# Nanobody design against an Actinomycetota cupin domain

The target is a cupin domain-containing protein from Actinomycetota, and the sequence used may be a single domain of it. The binder is a nanobody (VHH).

Target sequence: MKFEFVTGAPISEEQALREAAEMGLHAIAYDHQQTEDSEVHFHEFNVNIWLISGEAAFATPDGEIYEAKSGCRLSAPAGWLHQELISPTHRLVLGTNIPASEWTQPIDKTEPGMLRA

Starting design: QVQLQESGGGLVQAGGSLRLSCAASGRTFSDLSMGWFRQAPGKEREFVATISDSGVFTYYTDSVKGRFTISRDNAKNTVYLQMNSLKPDDTAVYYCAANASEVVRLVKVSDADYWGQGTQVTVSS

The predicted pose of the binder on its target:
Amino acid sequence: MKFEFVTGAPISEEQALREAAEMGLHAIAYDHQQTEDSEVHFHEFNVNIWLISGEAAFATPDGEIYEAKSGCRLSAPAGWLHQELISPTHRLVLGTNIPASEWTQPIDKTEPGMLRA
Amino acid sequence: QVQLQESGGGLVQAGGSLRLSCAASGRTFSDLSMGWFRQAPGKEREFVATISDSGVFTYYTDSVKGRFTISRDNAKNTVYLQMNSLKPDDTAVYYCAANASEVVRLVKVSDADYWGQGTQVTVSS
């Protein structure tokens, strides 16, 4: 699995949740507002994101900045480095290979030894 | 194809204000990220401000934050740069730029697909 980012037509929350279920993912829908740029970090789980409404920005360490709109999809493996950038409220579906009840703190990880074995 | 035409440049005293306009001709203005770059004599063209196609994201080079405001009017196919509290160091040719990328922010010269011809801004001390 590697980082992929694709654009597409807007998708409903219900359809995105169905797609996540068909992929065998643990999925939740929620609103998010990024009020300041995050630190560069990674997660202990694979992520799949469906942007349902609004817009969100993120950066990779190589300096590229992506500005996602409704209908965009992202997938990335555990350990993928990124930075969330200041963004207004947006709604997304997050699908992961590890259920949220099993995630360890901090969710945003900055040290390589924090990856699951 | 997109053609960009800047206007509103001129001579102004330090502390003054100018508003630059950039009219885009061609279709699909609402699909373009728009930006302003500037080039002072003997220097390379540098990023000033950018606005996403929806207008949701704006971003500024540090030296102009709080003084310059980028905006767009999609009904008029026009992007604006409101320049307040101007300094002699703001003296440059200002260029309108556009990028048709769906997802990548216009912040480098290499990101621009289209350029205007430039308008001179001169700030006297």

The site centres on the target strand carrying Glu64, Ile65, Tyr66 and Glu67. Around it lie Phe5, Thr7, Glu55, Lys69 and a loop running from Leu85 to Pro88. The starting binder meets this surface with CDR2 and CDR3. Numbering is sequential along each chain rather than by an antibody scheme.

Nothing here is measured: all structures and outcomes are computed predictions. Each trial mutates the binder and is compared with the current lead, initially the starting design.

## Aspartate 53 to glutamate, arginine 105 to methionine

With Glu53 and Met105 in place, the binder is predicted to far outbind the starting design. In CDR2, the longer Glu53 keeps the salt bridge to target Lys69 and adds a backbone hydrogen bond to target Glu67. In CDR3, Met105 gives up arginine's salt bridge to Glu67 but retains its packing and backbone pairing with target Ile65.

Binder Ser54 also switches its hydrogen bond from target Glu55 to Glu67, and binder Tyr59 settles against target Ile65 and Leu85. CDR2 seems better seated, though neither mutation can take sole credit. Both enter the lead.

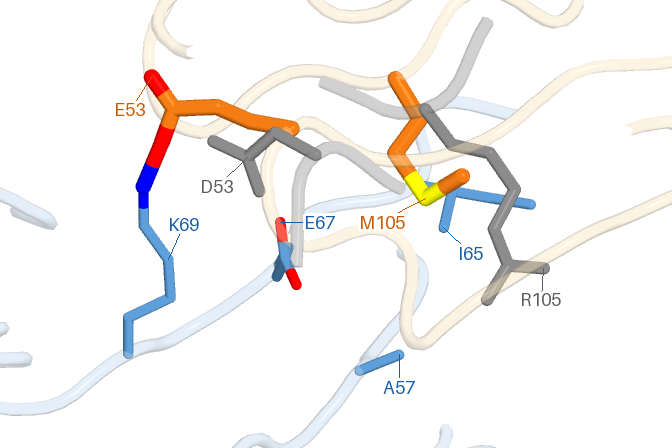
Aspartate 53 to glutamate and arginine 105 to methionine near target Ile65, Glu67 and Lys69, with old side chains gray, new ones orange and target residues blue. Each close-up shows one of several predicted models, with close polar atoms joined by dashes; only those that persist from model to model count as bonds in the text.

## Valine 103 to glycine

If this CDR3 valine becomes glycine, the binder is expected to bind better. Packing against target Phe5 disappears, but the backbone pairing with target Glu67 stays, and binder Glu102 gains a hydrogen bond to the backbone of target Thr7. Glycine's small size or flexibility may help the loop settle. Gly103 carries forward.

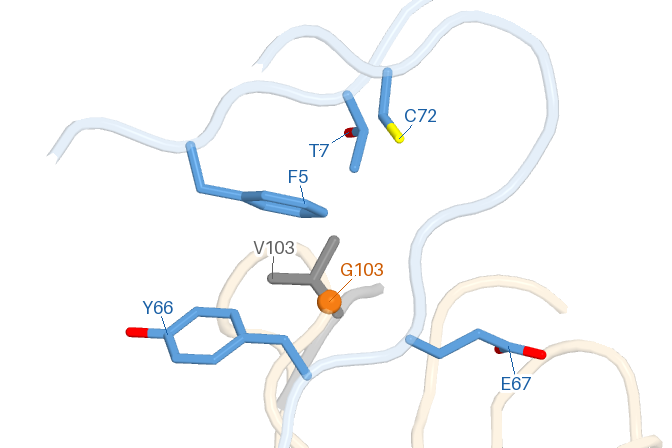
Valine 103 to glycine near target Phe5, Thr7 and Glu67.

## Valine 56 to glutamate, tyrosine 59 to asparagine

The predicted effect of Glu56 and Asn59 is strongly detrimental, and no reliable pose emerges. In the lead, Val56 rests on target Glu55 and Pro88, and Tyr59 on target Ile65. An acid beside Glu55 could be repelled, while asparagine offers little to cover isoleucine. Both are dropped.

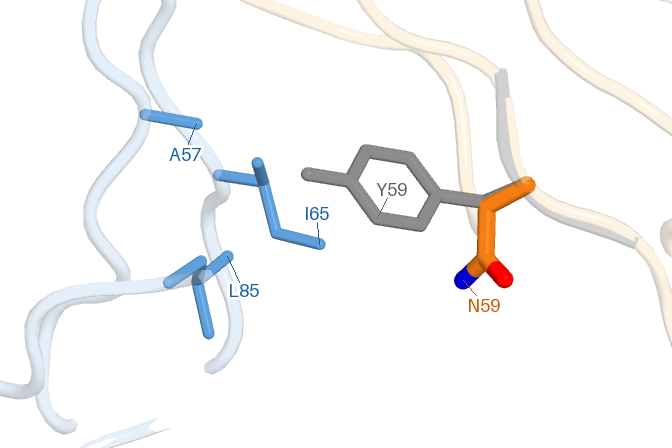
Tyrosine 59 to asparagine, overlaid on the earlier pose, near target Ile65 and Leu85.

## Glycine 103 to isoleucine, valine 107 to isoleucine

Should both isoleucines be adopted, the target is expected to be held far more weakly. The model cannot place the binder with confidence. Added bulk might disturb Gly103's backbone pairing with target Glu67, or crowd Val107's contact with target Ile65. The lead stands.

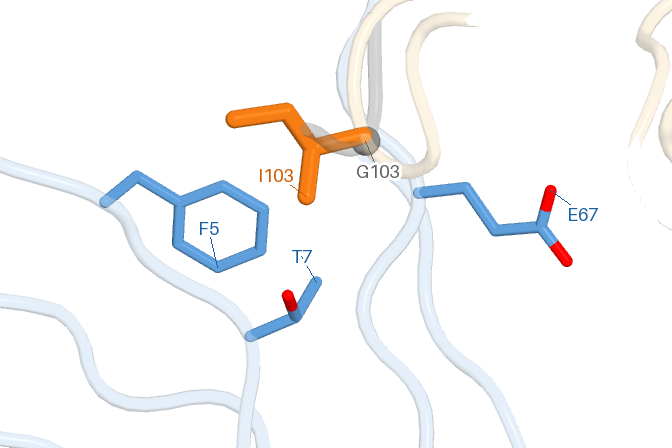
Glycine 103 to isoleucine near target Phe5, Thr7 and Glu67.

## Lysine 108 to arginine

With Arg108 in place, the binder is predicted to fall far short of the current lead. CDR3's Lys108 forms a salt bridge with target Glu64 and a hydrogen bond to the backbone of target Asp62. With arginine the pose shifts, leaving it grazing target Arg116 and Ala117, and binder Glu102 and Val107 lose their packing. The contacts do not explain why a like-charged swap moves the binder. Lysine stays.

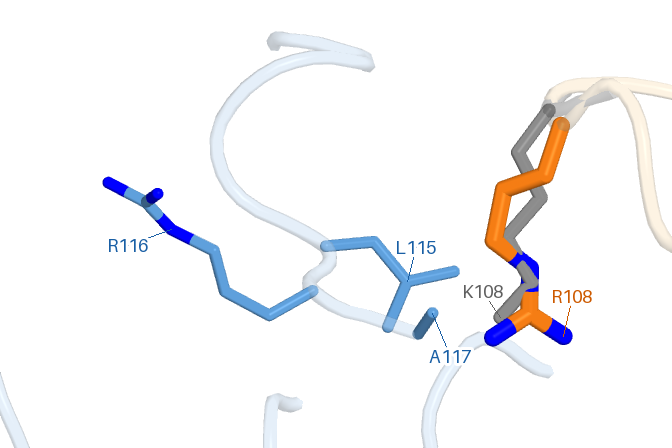
Lysine 108 to arginine near target Arg116 and Ala117, with the old binder overlaid on the new pose.

## Serine 52 to alanine, glutamate 102 to lysine

If Ala52 and Lys102 are introduced, predicted binding is much worse, with no dependable pose. Alanine lacks the hydroxyl with which Ser52 bonds to target Glu67, and lysine reverses the charge where Glu102 meets target Thr7. Either could be responsible, and neither is kept.

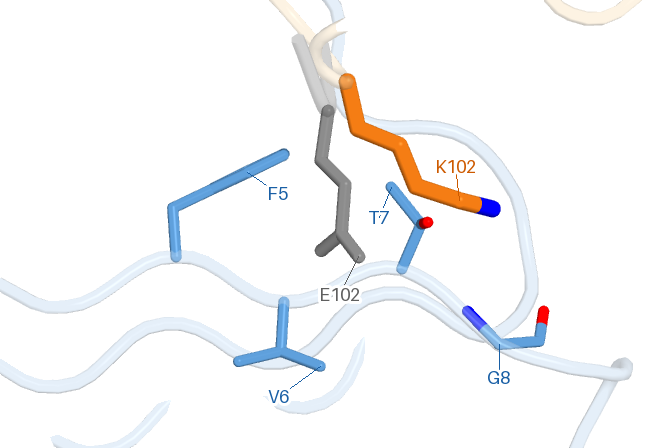
Glutamate 102 to lysine, overlaid on the earlier pose, near target Phe5 and Thr7.

## Serine 30 to glutamine, phenylalanine 57 to methionine

The computed effect of Gln30 and Met57 is very unfavorable, and the binder's placement becomes uncertain. CDR1's Ser30 only brushes target Lys69, whereas Phe57 lies across target Glu55, Ala56, Ala57, Glu67, Ser87 and Pro88. Losing that broad, flat ring is the likelier cause. The lead is unchanged.

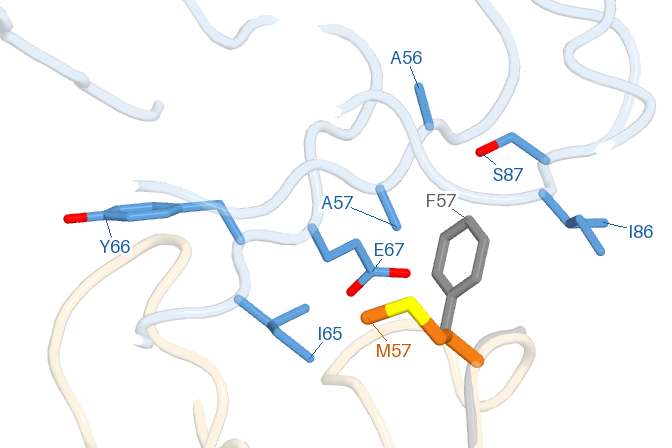
Phenylalanine 57 to methionine, overlaid on the earlier pose, near target Ala56, Ala57, Glu67 and Ser87.

## Serine 30 to phenylalanine, phenylalanine 57 to isoleucine

Should Phe30 and Ile57 be adopted, the predicted hold on the target is far weaker. Phe30 finds no stable partner. Ile57 reaches target Glu55, Glu67 and Ser87 but misses Ala56, Ala57 and Pro88. Binder Ser52 and Glu53 lose their hydrogen bonds to Glu67, and new contacts elsewhere do not compensate. The ring may help position CDR2 as a whole. Both mutations are discarded.

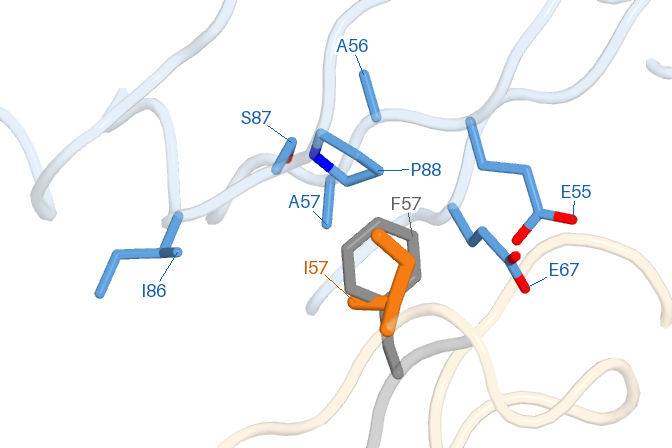
Phenylalanine 57 to isoleucine near target Glu55, Ala57, Glu67 and Pro88.

## Tyrosine 59 to isoleucine, glycine 103 to alanine

With Ile59 and Ala103 in place, the binder is predicted to underperform the current lead badly, and no convincing pose forms. Isoleucine may be too short to replace Tyr59 against target Ile65. Alanine could hinder Gly103's pairing with target Glu67, though the larger valine once kept that bond. The lead stands.

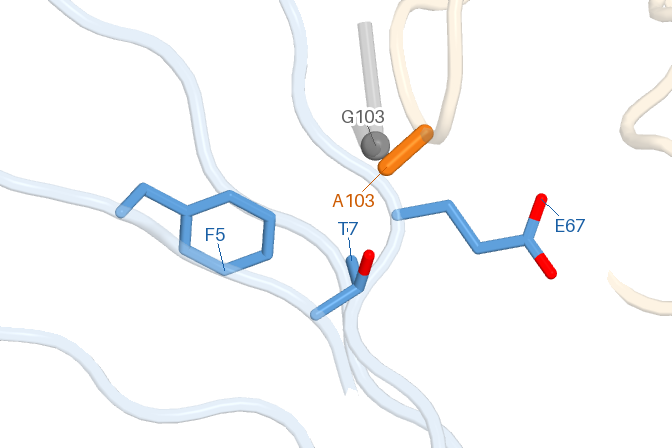
Glycine 103 to alanine near target Phe5, Thr7 and Glu67.

## Serine 54 to asparagine, valine 104 to isoleucine

If Asn54 and Ile104 are introduced, the binder is expected to bind far worse. Its pose is unresolved. Ser54 bonds to target Glu67 through both backbone and side chain, a geometry asparagine may not reproduce. Val104 leans on target Tyr66, and isoleucine's part in the loss is unknown. Neither is retained.

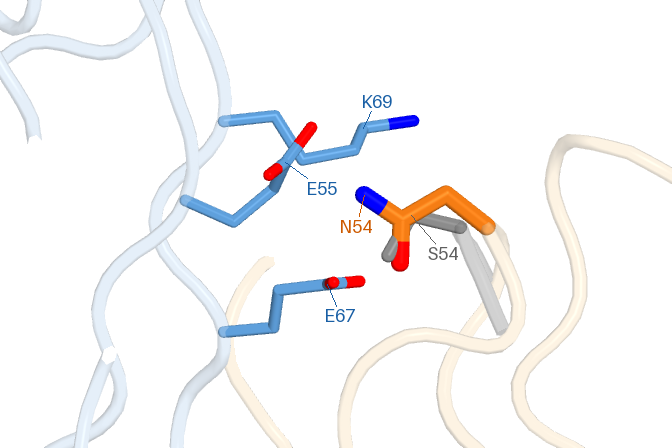
Serine 54 to asparagine, overlaid on the earlier pose, near target Glu55, Glu67 and Lys69.

## Glycine 103 to lysine, valine 104 to leucine

The modelled effect of Lys103 and Leu104 is detrimental. Lys103 keeps the pairing with target Glu67, bonds to the backbone of target Phe5, and lies against Phe5 and Tyr66. Leu104 touches target Glu64 as well as Tyr66. However, binder Glu102 loses its hold on target Thr7, which may outweigh these additions. Both are dropped.

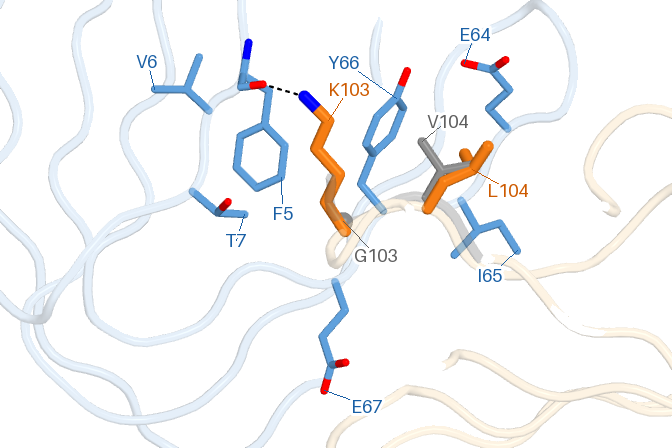
Glycine 103 to lysine and valine 104 to leucine near target Phe5, Thr7, Glu64 and Tyr66.

## Valine 56 to proline

Should proline be adopted here, the target is predicted to be held much more weakly, with no trustworthy pose. Val56 normally sits against target Glu55 and Pro88. Proline restricts the backbone and removes its amide hydrogen, which probably distorts the CDR2 turn. Valine stays.

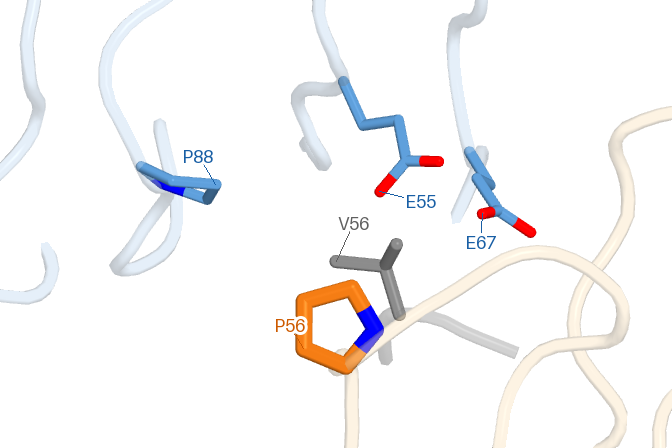
Valine 56 to proline near target Glu55, Glu67 and Pro88.

## Glutamate 102 to serine, valine 104 to arginine

With Ser102 and Arg104 in place, the binder is predicted to outbind the current lead. Ser102 still rests on target Thr7, now bonding to its side chain instead of its backbone. Arg104 extends valine's contact with target Tyr66 to Glu64. Binder Lys108 loses its bonds to target Asp62 and Glu64, so these appear dispensable here. Shedding an acid and adding a base may suit this acidic surface, though the contributions cannot be separated. Both join the lead.

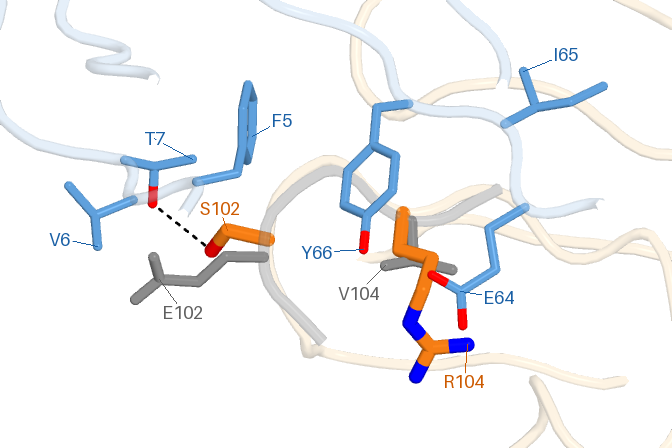
Glutamate 102 to serine and valine 104 to arginine near target Thr7, Glu64 and Tyr66.

## Tyrosine 59 to histidine, arginine 104 to tryptophan

If His59 and Trp104 are introduced, predicted binding is far worse, and the model settles on no pose. Histidine is smaller and more polar than Tyr59, which covers target Ile65 and Leu85. Tryptophan puts rigid, uncharged bulk where Arg104 meets target Glu64 and Tyr66. Either could hurt, and the lead stands.

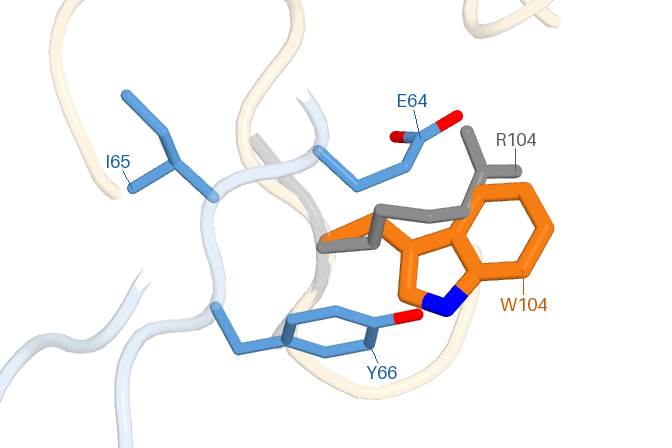
Arginine 104 to tryptophan near target Glu64, Ile65 and Tyr66.

## Valine 107 to asparagine, serine 110 to aspartate

The predicted effect of Asn107 and Asp110 is about neutral. Asn107 keeps valine's contact with target Ile65 and adds a hydrogen bond to the backbone of target Gly63. Binder Lys108 regains its bond to target Asp62 and touches Gly63. Position 110, also in CDR3, makes no lasting contact in either form. Neither mutation carries forward.

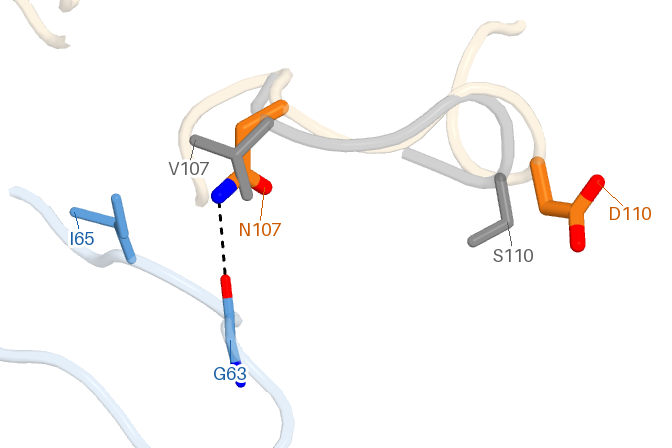
Valine 107 to asparagine and serine 110 to aspartate, with target Gly63 and Ile65.

## Serine 54 to histidine, lysine 108 to asparagine

Should His54 and Asn108 be adopted, the expected hold on the target is far weaker. His54 gives up serine's bonds to target Glu67 and merely skims Glu55 and Lys69. Binder Ser52 and Glu53 lose their bonds to Glu67 too. Position 108 makes only glancing contact before and after, so the bulky histidine is the likelier cause. Both are dropped.

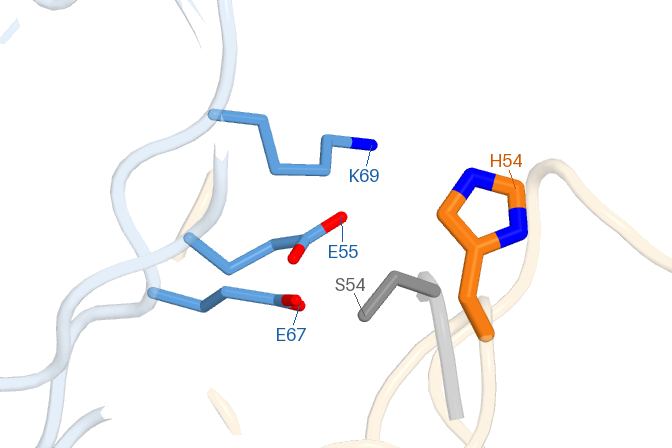
Serine 54 to histidine near target Glu55, Glu67 and Lys69.

## Valine 107 to asparagine

With Asn107 alone in place, the binder is predicted to roughly match the current lead. Contact with target Ile65 persists, and the bonds from Asn107 to target Gly63 and from binder Lys108 to target Asp62 reappear. They may only repay the cost of stripping water from polar groups. Valine stays.

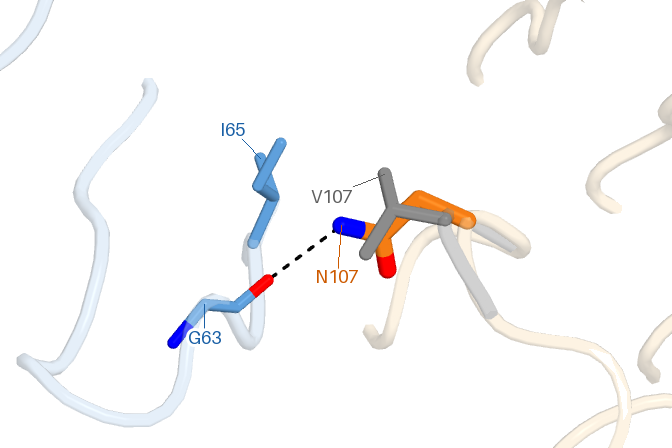
Valine 107 to asparagine near target Gly63 and Ile65.

## The resulting design

The best design overall carries Glu53, Ser102, Gly103, Arg104 and Met105. It is predicted to bind far better than the starting design, with a confidently modelled interface.

Final design: QVQLQESGGGLVQAGGSLRLSCAASGRTFSDLSMGWFRQAPGKEREFVATISESGVFTYYTDSVKGRFTISRDNAKNTVYLQMNSLKPDDTAVYYCAANASSGRMLVKVSDADYWGQGTQVTVSS

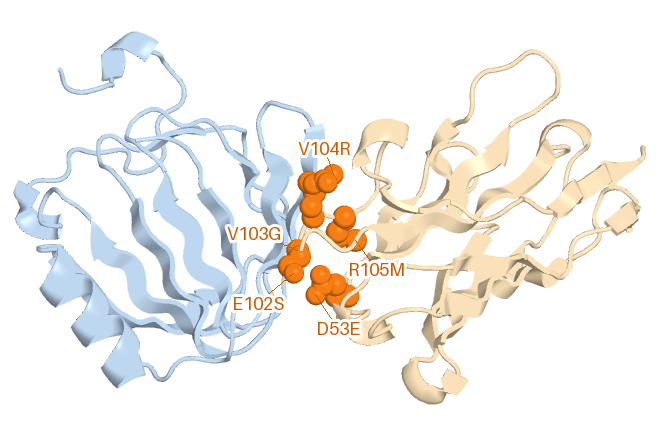
The whole final complex, with the target pale blue, the binder pale orange and side chains that differ from the start as orange spheres.

## What this target wants from a binder

The predictions favor a binder organized around target Glu67. In CDR2, that means small hydroxyl side chains at 52 and 54 to bond with it, and glutamate at 53 to reach target Lys69 as well. They also favor valine at 56 against target Pro88, phenylalanine at 57 over target Ala56 and Ala57, and tyrosine at 59 over target Ile65 and Leu85.

In CDR3, they favor backbone pairing with target Glu67 and Ile65, supplied by glycine at 103 and methionine at 105. Serine at 102 by target Thr7 works in combination with arginine at 104 by target Glu64 and Tyr66. Position 107 accepts valine or asparagine.

The clearest things to avoid are proline at 56 and arginine at 108, each tested alone. Paired mutations also argue, less directly, against enlarging 54 or 103 and against replacing either CDR2 aromatic ring. Extra contacts alone do not ensure better predicted binding, particularly when the bonds to target Glu67 or Thr7 are lost.